Designing a nanobody against a bacterial BPSL0067 family protein

This site on a bacterial BPSL0067 family protein poses a problem of mixed chemistry. It is built mostly from loops, where charged side chains lie close to nonpolar patches and exposed backbone. A binder has to cover the nonpolar surface without leaving buried polar groups short of partners.

Target sequence: MPGPYVISDLSLLTTLPGKDAVVPASDQGYGVQCVGLVKYYSSCGATAVWKEGDLVGESPGLARGTAIATFDDTGKYRSAASGNHACFFISFMPSNTGITVLEQHVWPDPNKIQTRNIIYRGGRGDPSNDANAYSVIL

Starting nanobody (VHH): QVQLVQSGGGLVQAGGSLRLSCAASVRLSGLVLMGWYRQAPGKQRELVADIAIDGDTDYADSGKGRFTISRDNAKNTVYLQMNRLKPEDTAVYYCHALFPGFRGPEAWGQGTQVTVSS

All structures and binding outcomes described here came from computational prediction, not measurement. Residues are numbered sequentially along each chain, not by an antibody scheme.

In the starting model, the target's Arg121 formed salt bridges with the binder's Asp50 and Asp56, while its Arg124 met the binder's Tyr37, His96 and Glu106. The binder's CDR3 also reached the target's Glu58, Asn96 and Tyr120. Each variant was made from, and compared with, the parent sequence, meaning the best design up to that point.

1. Glu106 to Asn, in CDR3, was disfavored by the calculation. The glutamate had formed a salt bridge with the target's Arg124, and the variant could not be placed reliably on the target. Asparagine is shorter and neutral, so lost reach or lost charge may have been responsible.

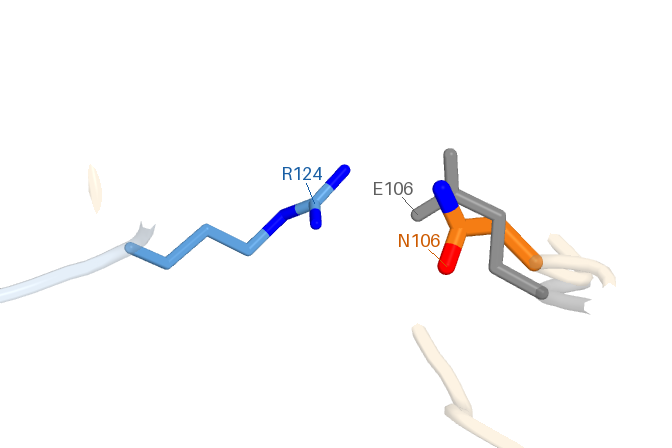
Glu106 to Asn, overlaid on the parent's pose near Arg124, with the old side chain in gray, the new one in orange and target residues in blue. These views use one predicted model apiece and draw its polar contacts as dashes; the text goes by what most predictions agree on, which may be fewer bonds.

2. Gly101 to Gln together with Phe102 to Ser, both in CDR3, gave a poorer predicted binder. Gly101 had made a backbone-to-backbone hydrogen bond with the target's Asn96. Phe102 had rested against the target's Leu55, Gly57, Glu58, Tyr120 and Asn132, its backbone hydrogen-bonding to Asn132. No dependable binding mode emerged, and either the added bulk at 101 or the missing ring at 102 could have been the cause.

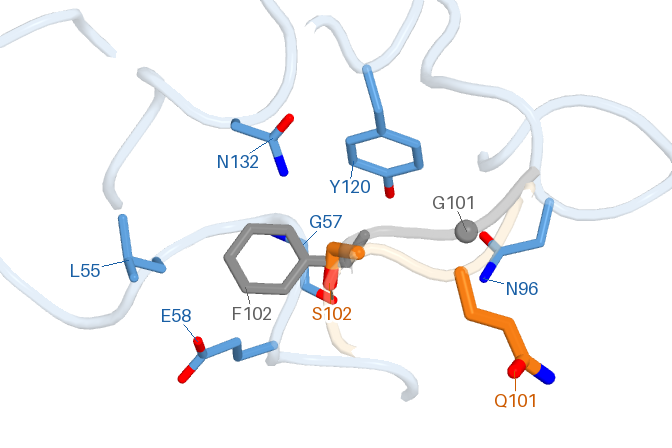
Gly101 to Gln and Phe102 to Ser, with the target's Leu55, Gly57, Glu58, Asn96, Tyr120 and Asn132.

3. Asp50 to Glu, in CDR2, left predicted binding essentially unchanged. The longer acid kept its charge but made no consistent contact, and the salt bridges to the target's Arg121 from both position 50 and Asp56 disappeared. A new contact between the binder's Pro100 and the target's Thr97 may have compensated, or those bridges may have contributed little. The parent sequence was retained.

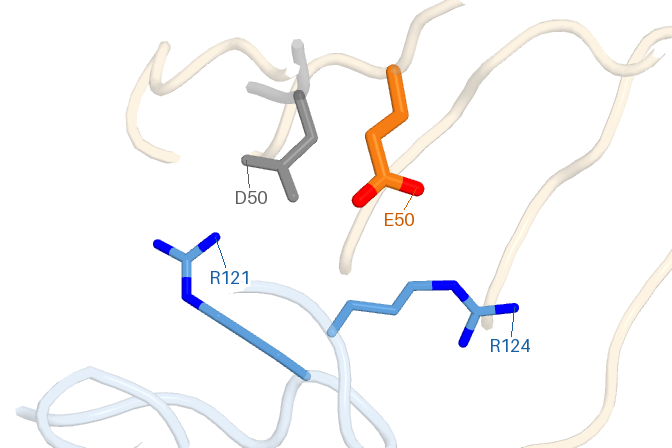
Asp50 to Glu, with the target's Arg121 and Arg124.

4. Glu106 to Gly made the nanobody a poorer predicted binder. With no side chain left to pair with the target's Arg124, its position on the target became uncertain. Glycine may also have loosened CDR3, but the lost salt bridge was a feature shared with the asparagine variant.

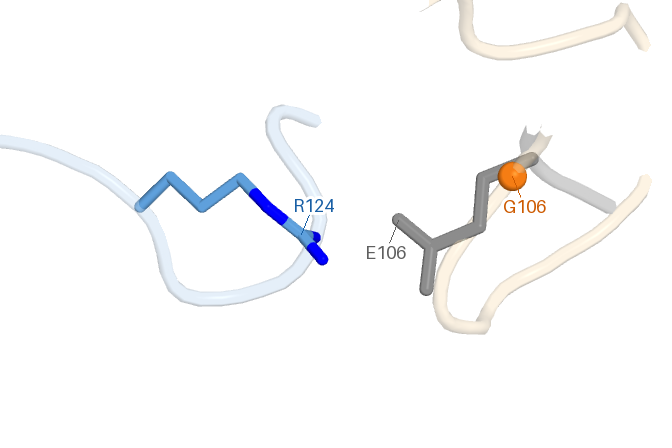
Glu106 to Gly, overlaid on the parent's pose beside the target's Arg124.

5. Asp56 to Val, in CDR2, was favored by the calculation and entered the parent sequence. A salt bridge with the target's Arg121 gave way to a glancing contact. The binder's Val32 shifted from the target's Ile119 to Thr97, and its Leu33 drew back from Arg121. These contacts did not clearly explain the gain, although Asp50 remained to pair with the arginine, so a second acid may have been dispensable.

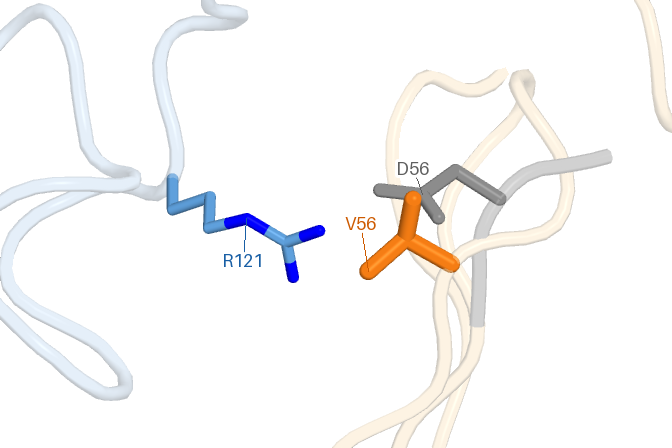
Asp56 to Val, next to the target's Arg121.

6. Asp50 to Gly combined with Gly101 to Tyr was strongly disfavored by the calculation. The parent's salt bridge to the target's Arg121 and backbone hydrogen bond to Asn96 gave way to an unreliable model of the complex. Since the earlier glutamate had lost that bridge without penalty, crowding by tyrosine was a plausible cause, but the mutations were not tested separately.

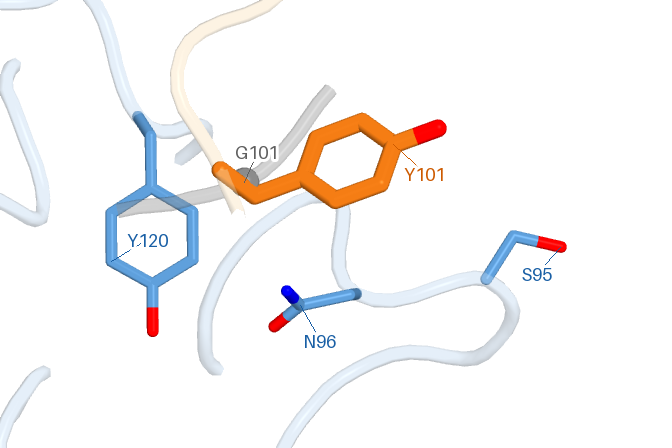
Gly101 to Tyr, overlaid on the parent's pose near the target's Ser95, Asn96 and Tyr120.

7. Phe102 to Leu with Arg103 to Tyr, both in CDR3, yielded a poorer predicted binder. Leucine preserved most of the ring's contacts and the backbone hydrogen bond to the target's Asn132, but no longer reached Leu55. At 103, the salt bridge with the target's Glu58 became a neutral hydrogen bond. Less nonpolar contact, weaker electrostatic attraction or both could have accounted for the decline.

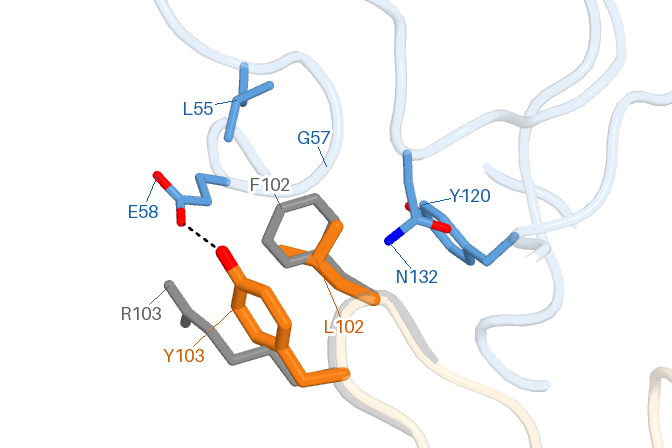
Phe102 to Leu and Arg103 to Tyr, with the target's Leu55, Gly57, Glu58, Tyr120 and Asn132.

8. Phe102 to Trp produced a much poorer predicted binder. Phenylalanine had fitted between the target's loops at Leu55 and Tyr120, whereas the tryptophan variant found no convincing placement. Both residues are aromatic, so the result suggested that size and shape mattered here, with too little room for the larger indole.

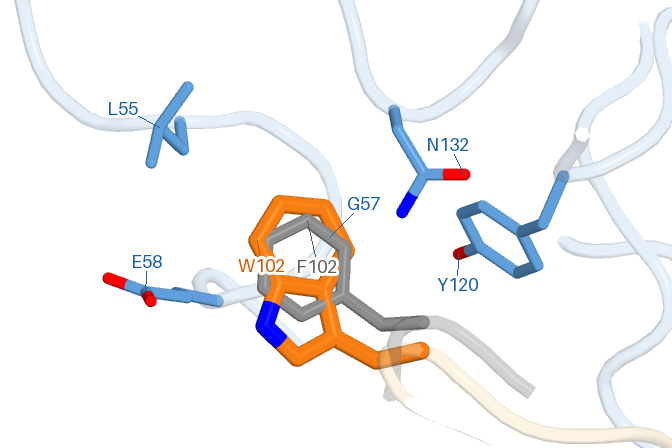
Phe102 to Trp, among the target's Leu55, Gly57, Glu58, Tyr120 and Asn132.

9. Glu106 to Leu was disfavored by the calculation. The salt bridge to the target's Arg124 vanished, and leucine found no lasting contact of its own. Elsewhere, the binder's Tyr37 leaned against Arg124, and its Val32 moved from the target's Thr97 back to Ile119. Polar, minimal and nonpolar replacements had now all fallen short, pointing to the negative charge as the useful feature.

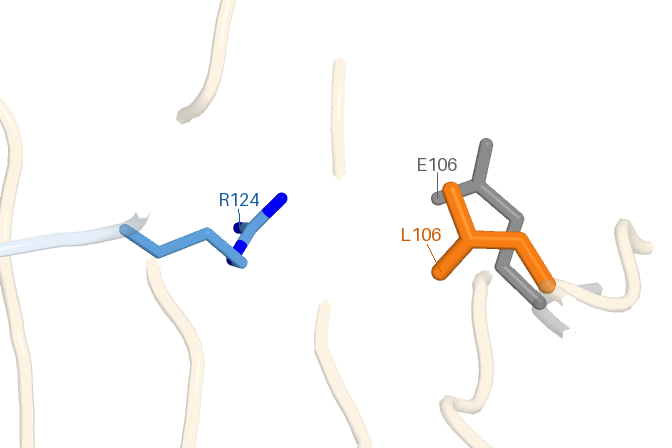
Glu106 to Leu, beside the target's Arg124.

10. Gly101 to Ser was heavily disfavored by the calculation. The parent had approached closely enough here to hydrogen-bond with the backbone of the target's Asn96, but the variant had no well-defined binding mode. That so small an addition cost so much suggested either no room for a side chain or a backbone conformation that only glycine adopts easily.

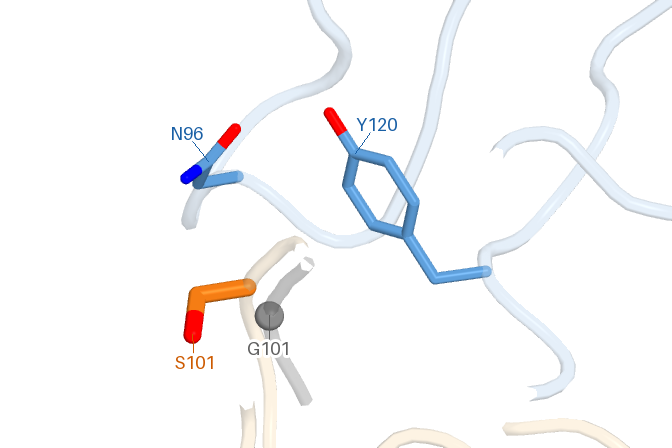
Gly101 to Ser, with the target's Asn96 and Tyr120.

11. Leu33 to His, in CDR1, left a far poorer predicted binder. Leucine had only grazed the target's Arg121 and Arg124, yet with histidine the complex could not be modelled reliably. Such light contacts did not explain the size of the loss, though a rigid, polar ring may have fitted badly beside the arginines.

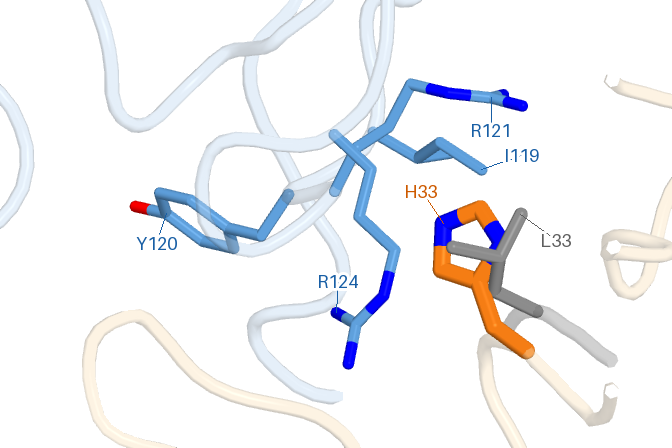
Leu33 to His, near the target's Ile119, Tyr120, Arg121 and Arg124.

12. Leu31 to Ile in CDR1 and Phe99 to Leu in CDR3 together gave a better predicted binder, and both joined the parent sequence. Neither position touched the target consistently before or after, so contacts offered no explanation. An effect on the shape of the binding loops was possible, and neither mutation could be credited alone.

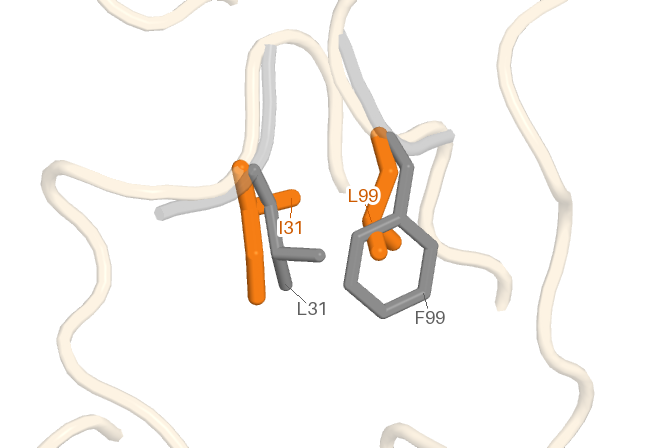
Leu31 to Ile and Phe99 to Leu, with no target residue near enough to be drawn.

13. Val32 to Asn, in CDR1, was strongly favored by the calculation and was carried forward. Valine had simply lain against the target's Thr97. Asparagine kept that contact and added hydrogen bonds to the backbone of the target's Thr97 and Tyr120. Its amide can both donate and accept hydrogen bonds, and it probably helped by satisfying backbone groups on separate loops, which valine's side chain could not do.

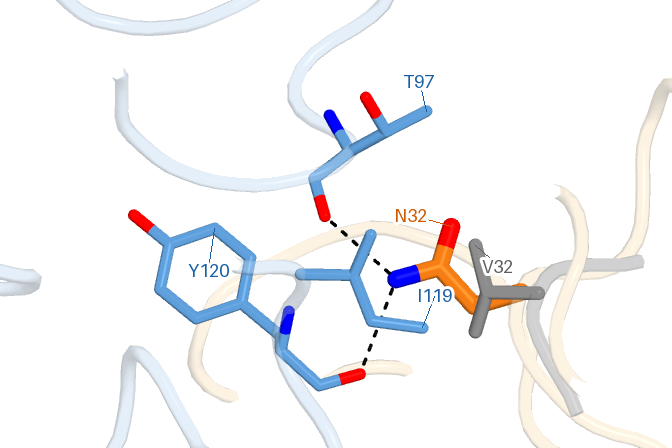
Val32 to Asn, with the target's Thr97, Ile119 and Tyr120.

14. Leu33 to Trp in CDR1, paired with Pro100 to Lys in CDR3, made a poorer predicted binder. Leucine had by now settled against the target's Arg124; tryptophan instead lay on Arg121 and hydrogen-bonded to the backbone of Tyr120. Lysine traded proline's contact with the target's Thr97 for one with Ser95. The binder's Asn32 also gained contact with the target's Ile119, and its Asp58 formed a salt bridge with Arg121. The ring's bulk or the loss of proline's rigidity may have outweighed these additions.

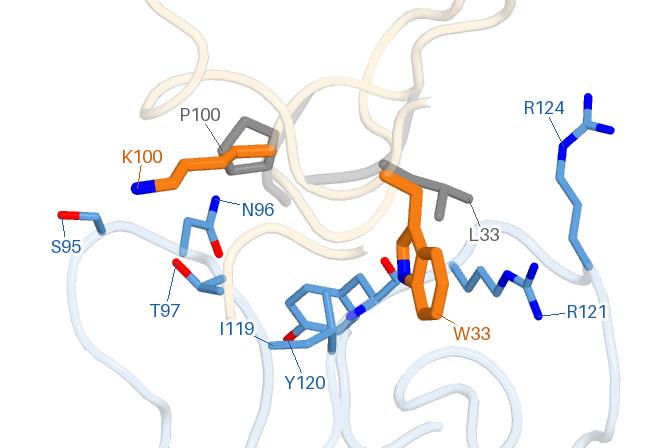
Leu33 to Trp and Pro100 to Lys, with the target's Ser95, Asn96, Thr97, Ile119, Tyr120, Arg121 and Arg124.

15. Phe102 to Asp was sharply disfavored by the calculation. Aspartate still touched the target's Gly57 and Tyr120 and kept the backbone hydrogen bond to Asn132, but it lost the ring's other packing, including that with Leu55. It also brought a negative charge close to the target's Glu58, so repulsion probably compounded the poor fit.

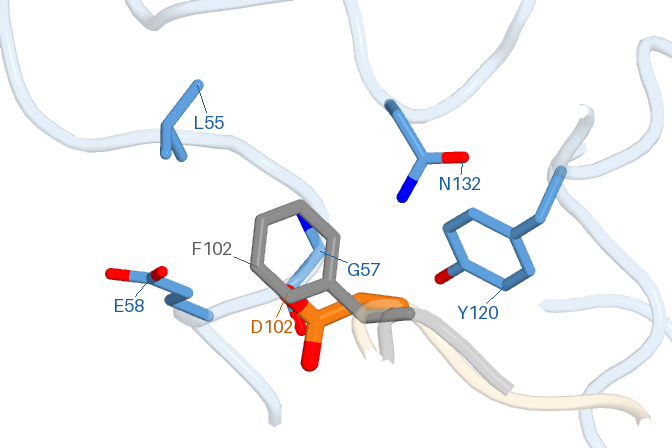
Phe102 to Asp, with the target's Leu55, Gly57, Glu58, Tyr120 and Asn132.

16. Asp50 to Asn with Gly101 to Ile resulted in a much poorer predicted binder. The neutral amide lost the salt bridge to the target's Arg121. Isoleucine only brushed the target's Asn96 and Tyr120, and the backbone hydrogen bonds from position 101 to Asn96 and from the binder's Phe102 to the target's Asn132 both disappeared. Displacement of CDR3 would fit the earlier serine result, although the change at 50 may have contributed.

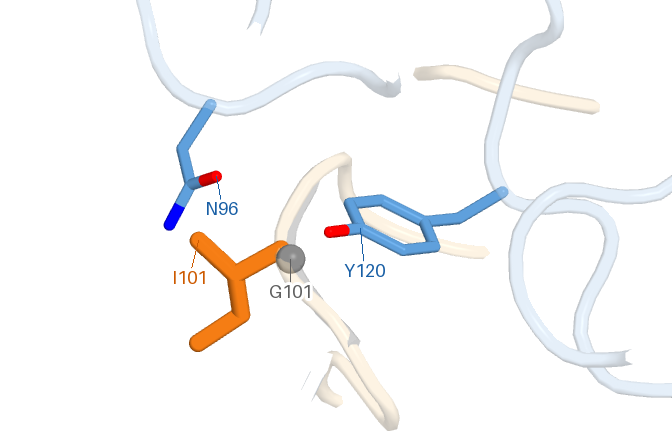
Gly101 to Ile, beside the target's Asn96 and Tyr120.

17. Leu98 to Ile, in CDR3, was disfavored by the calculation. Leucine had made contact with the target's Arg121, whereas isoleucine touched Arg124 instead. The two are equally sized and nonpolar, so branching closer to the backbone probably steered the side chain away from its better partner.

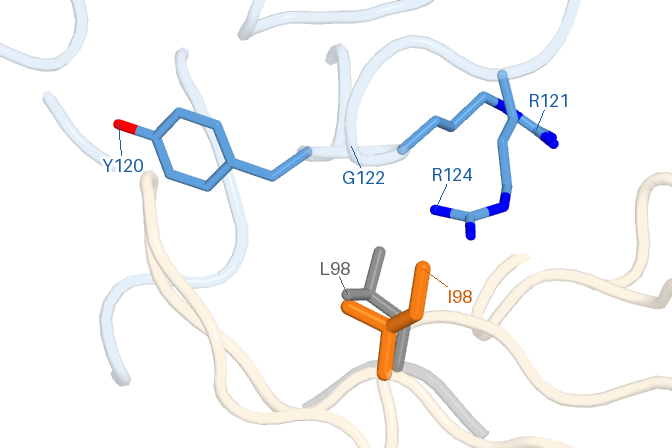
Leu98 to Ile, with the target's Tyr120, Arg121, Gly122 and Arg124.

The best design overall was variant 13, which carried Leu31 to Ile, Val32 to Asn, Asp56 to Val and Phe99 to Leu. It was a far better predicted binder than the starting nanobody, and its interface was modelled with confidence.

Final sequence: QVQLVQSGGGLVQAGGSLRLSCAASVRLSGINLMGWYRQAPGKQRELVADIAIDGVTDYADSGKGRFTISRDNAKNTVYLQMNRLKPEDTAVYYCHALLPGFRGPEAWGQGTQVTVSS

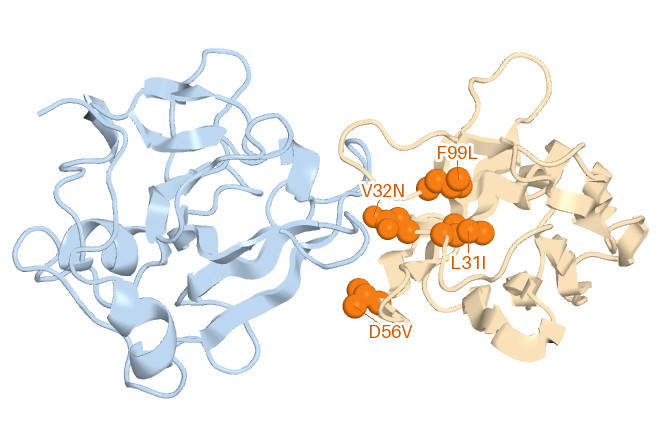
The final complex, with the target in pale blue, the binder in pale orange and side chains that differ from the start as orange spheres.

Against this target, the predictions favored a closely fitted CDR3. That meant glycine at binder position 101, against the backbone of the target's Asn96, and phenylalanine at 102, between the target's Leu55 and Tyr120. The binder's Pro100 on the target's Thr97 and its Arg103 paired with the target's Glu58 completed this segment, though neither was tested alone. In CDR1, asparagine at 32 supplied hydrogen bonds to the target's backbone at Thr97 and Tyr120.

Around the target's arginines, the predictions favored an acid at binder position 106 for Arg124 and leucines at 33 and 98. The binder's Tyr37 and His96 also held Arg124 but were never varied. Salt bridges to Arg121 seemed less critical, since valine outdid aspartate at 56 and glutamate was tolerated at 50. The changes to avoid, by these predictions, were a side chain at 101, a larger ring or an acid at 102, loss of the charge at 106, histidine at 33 and isoleucine at 98.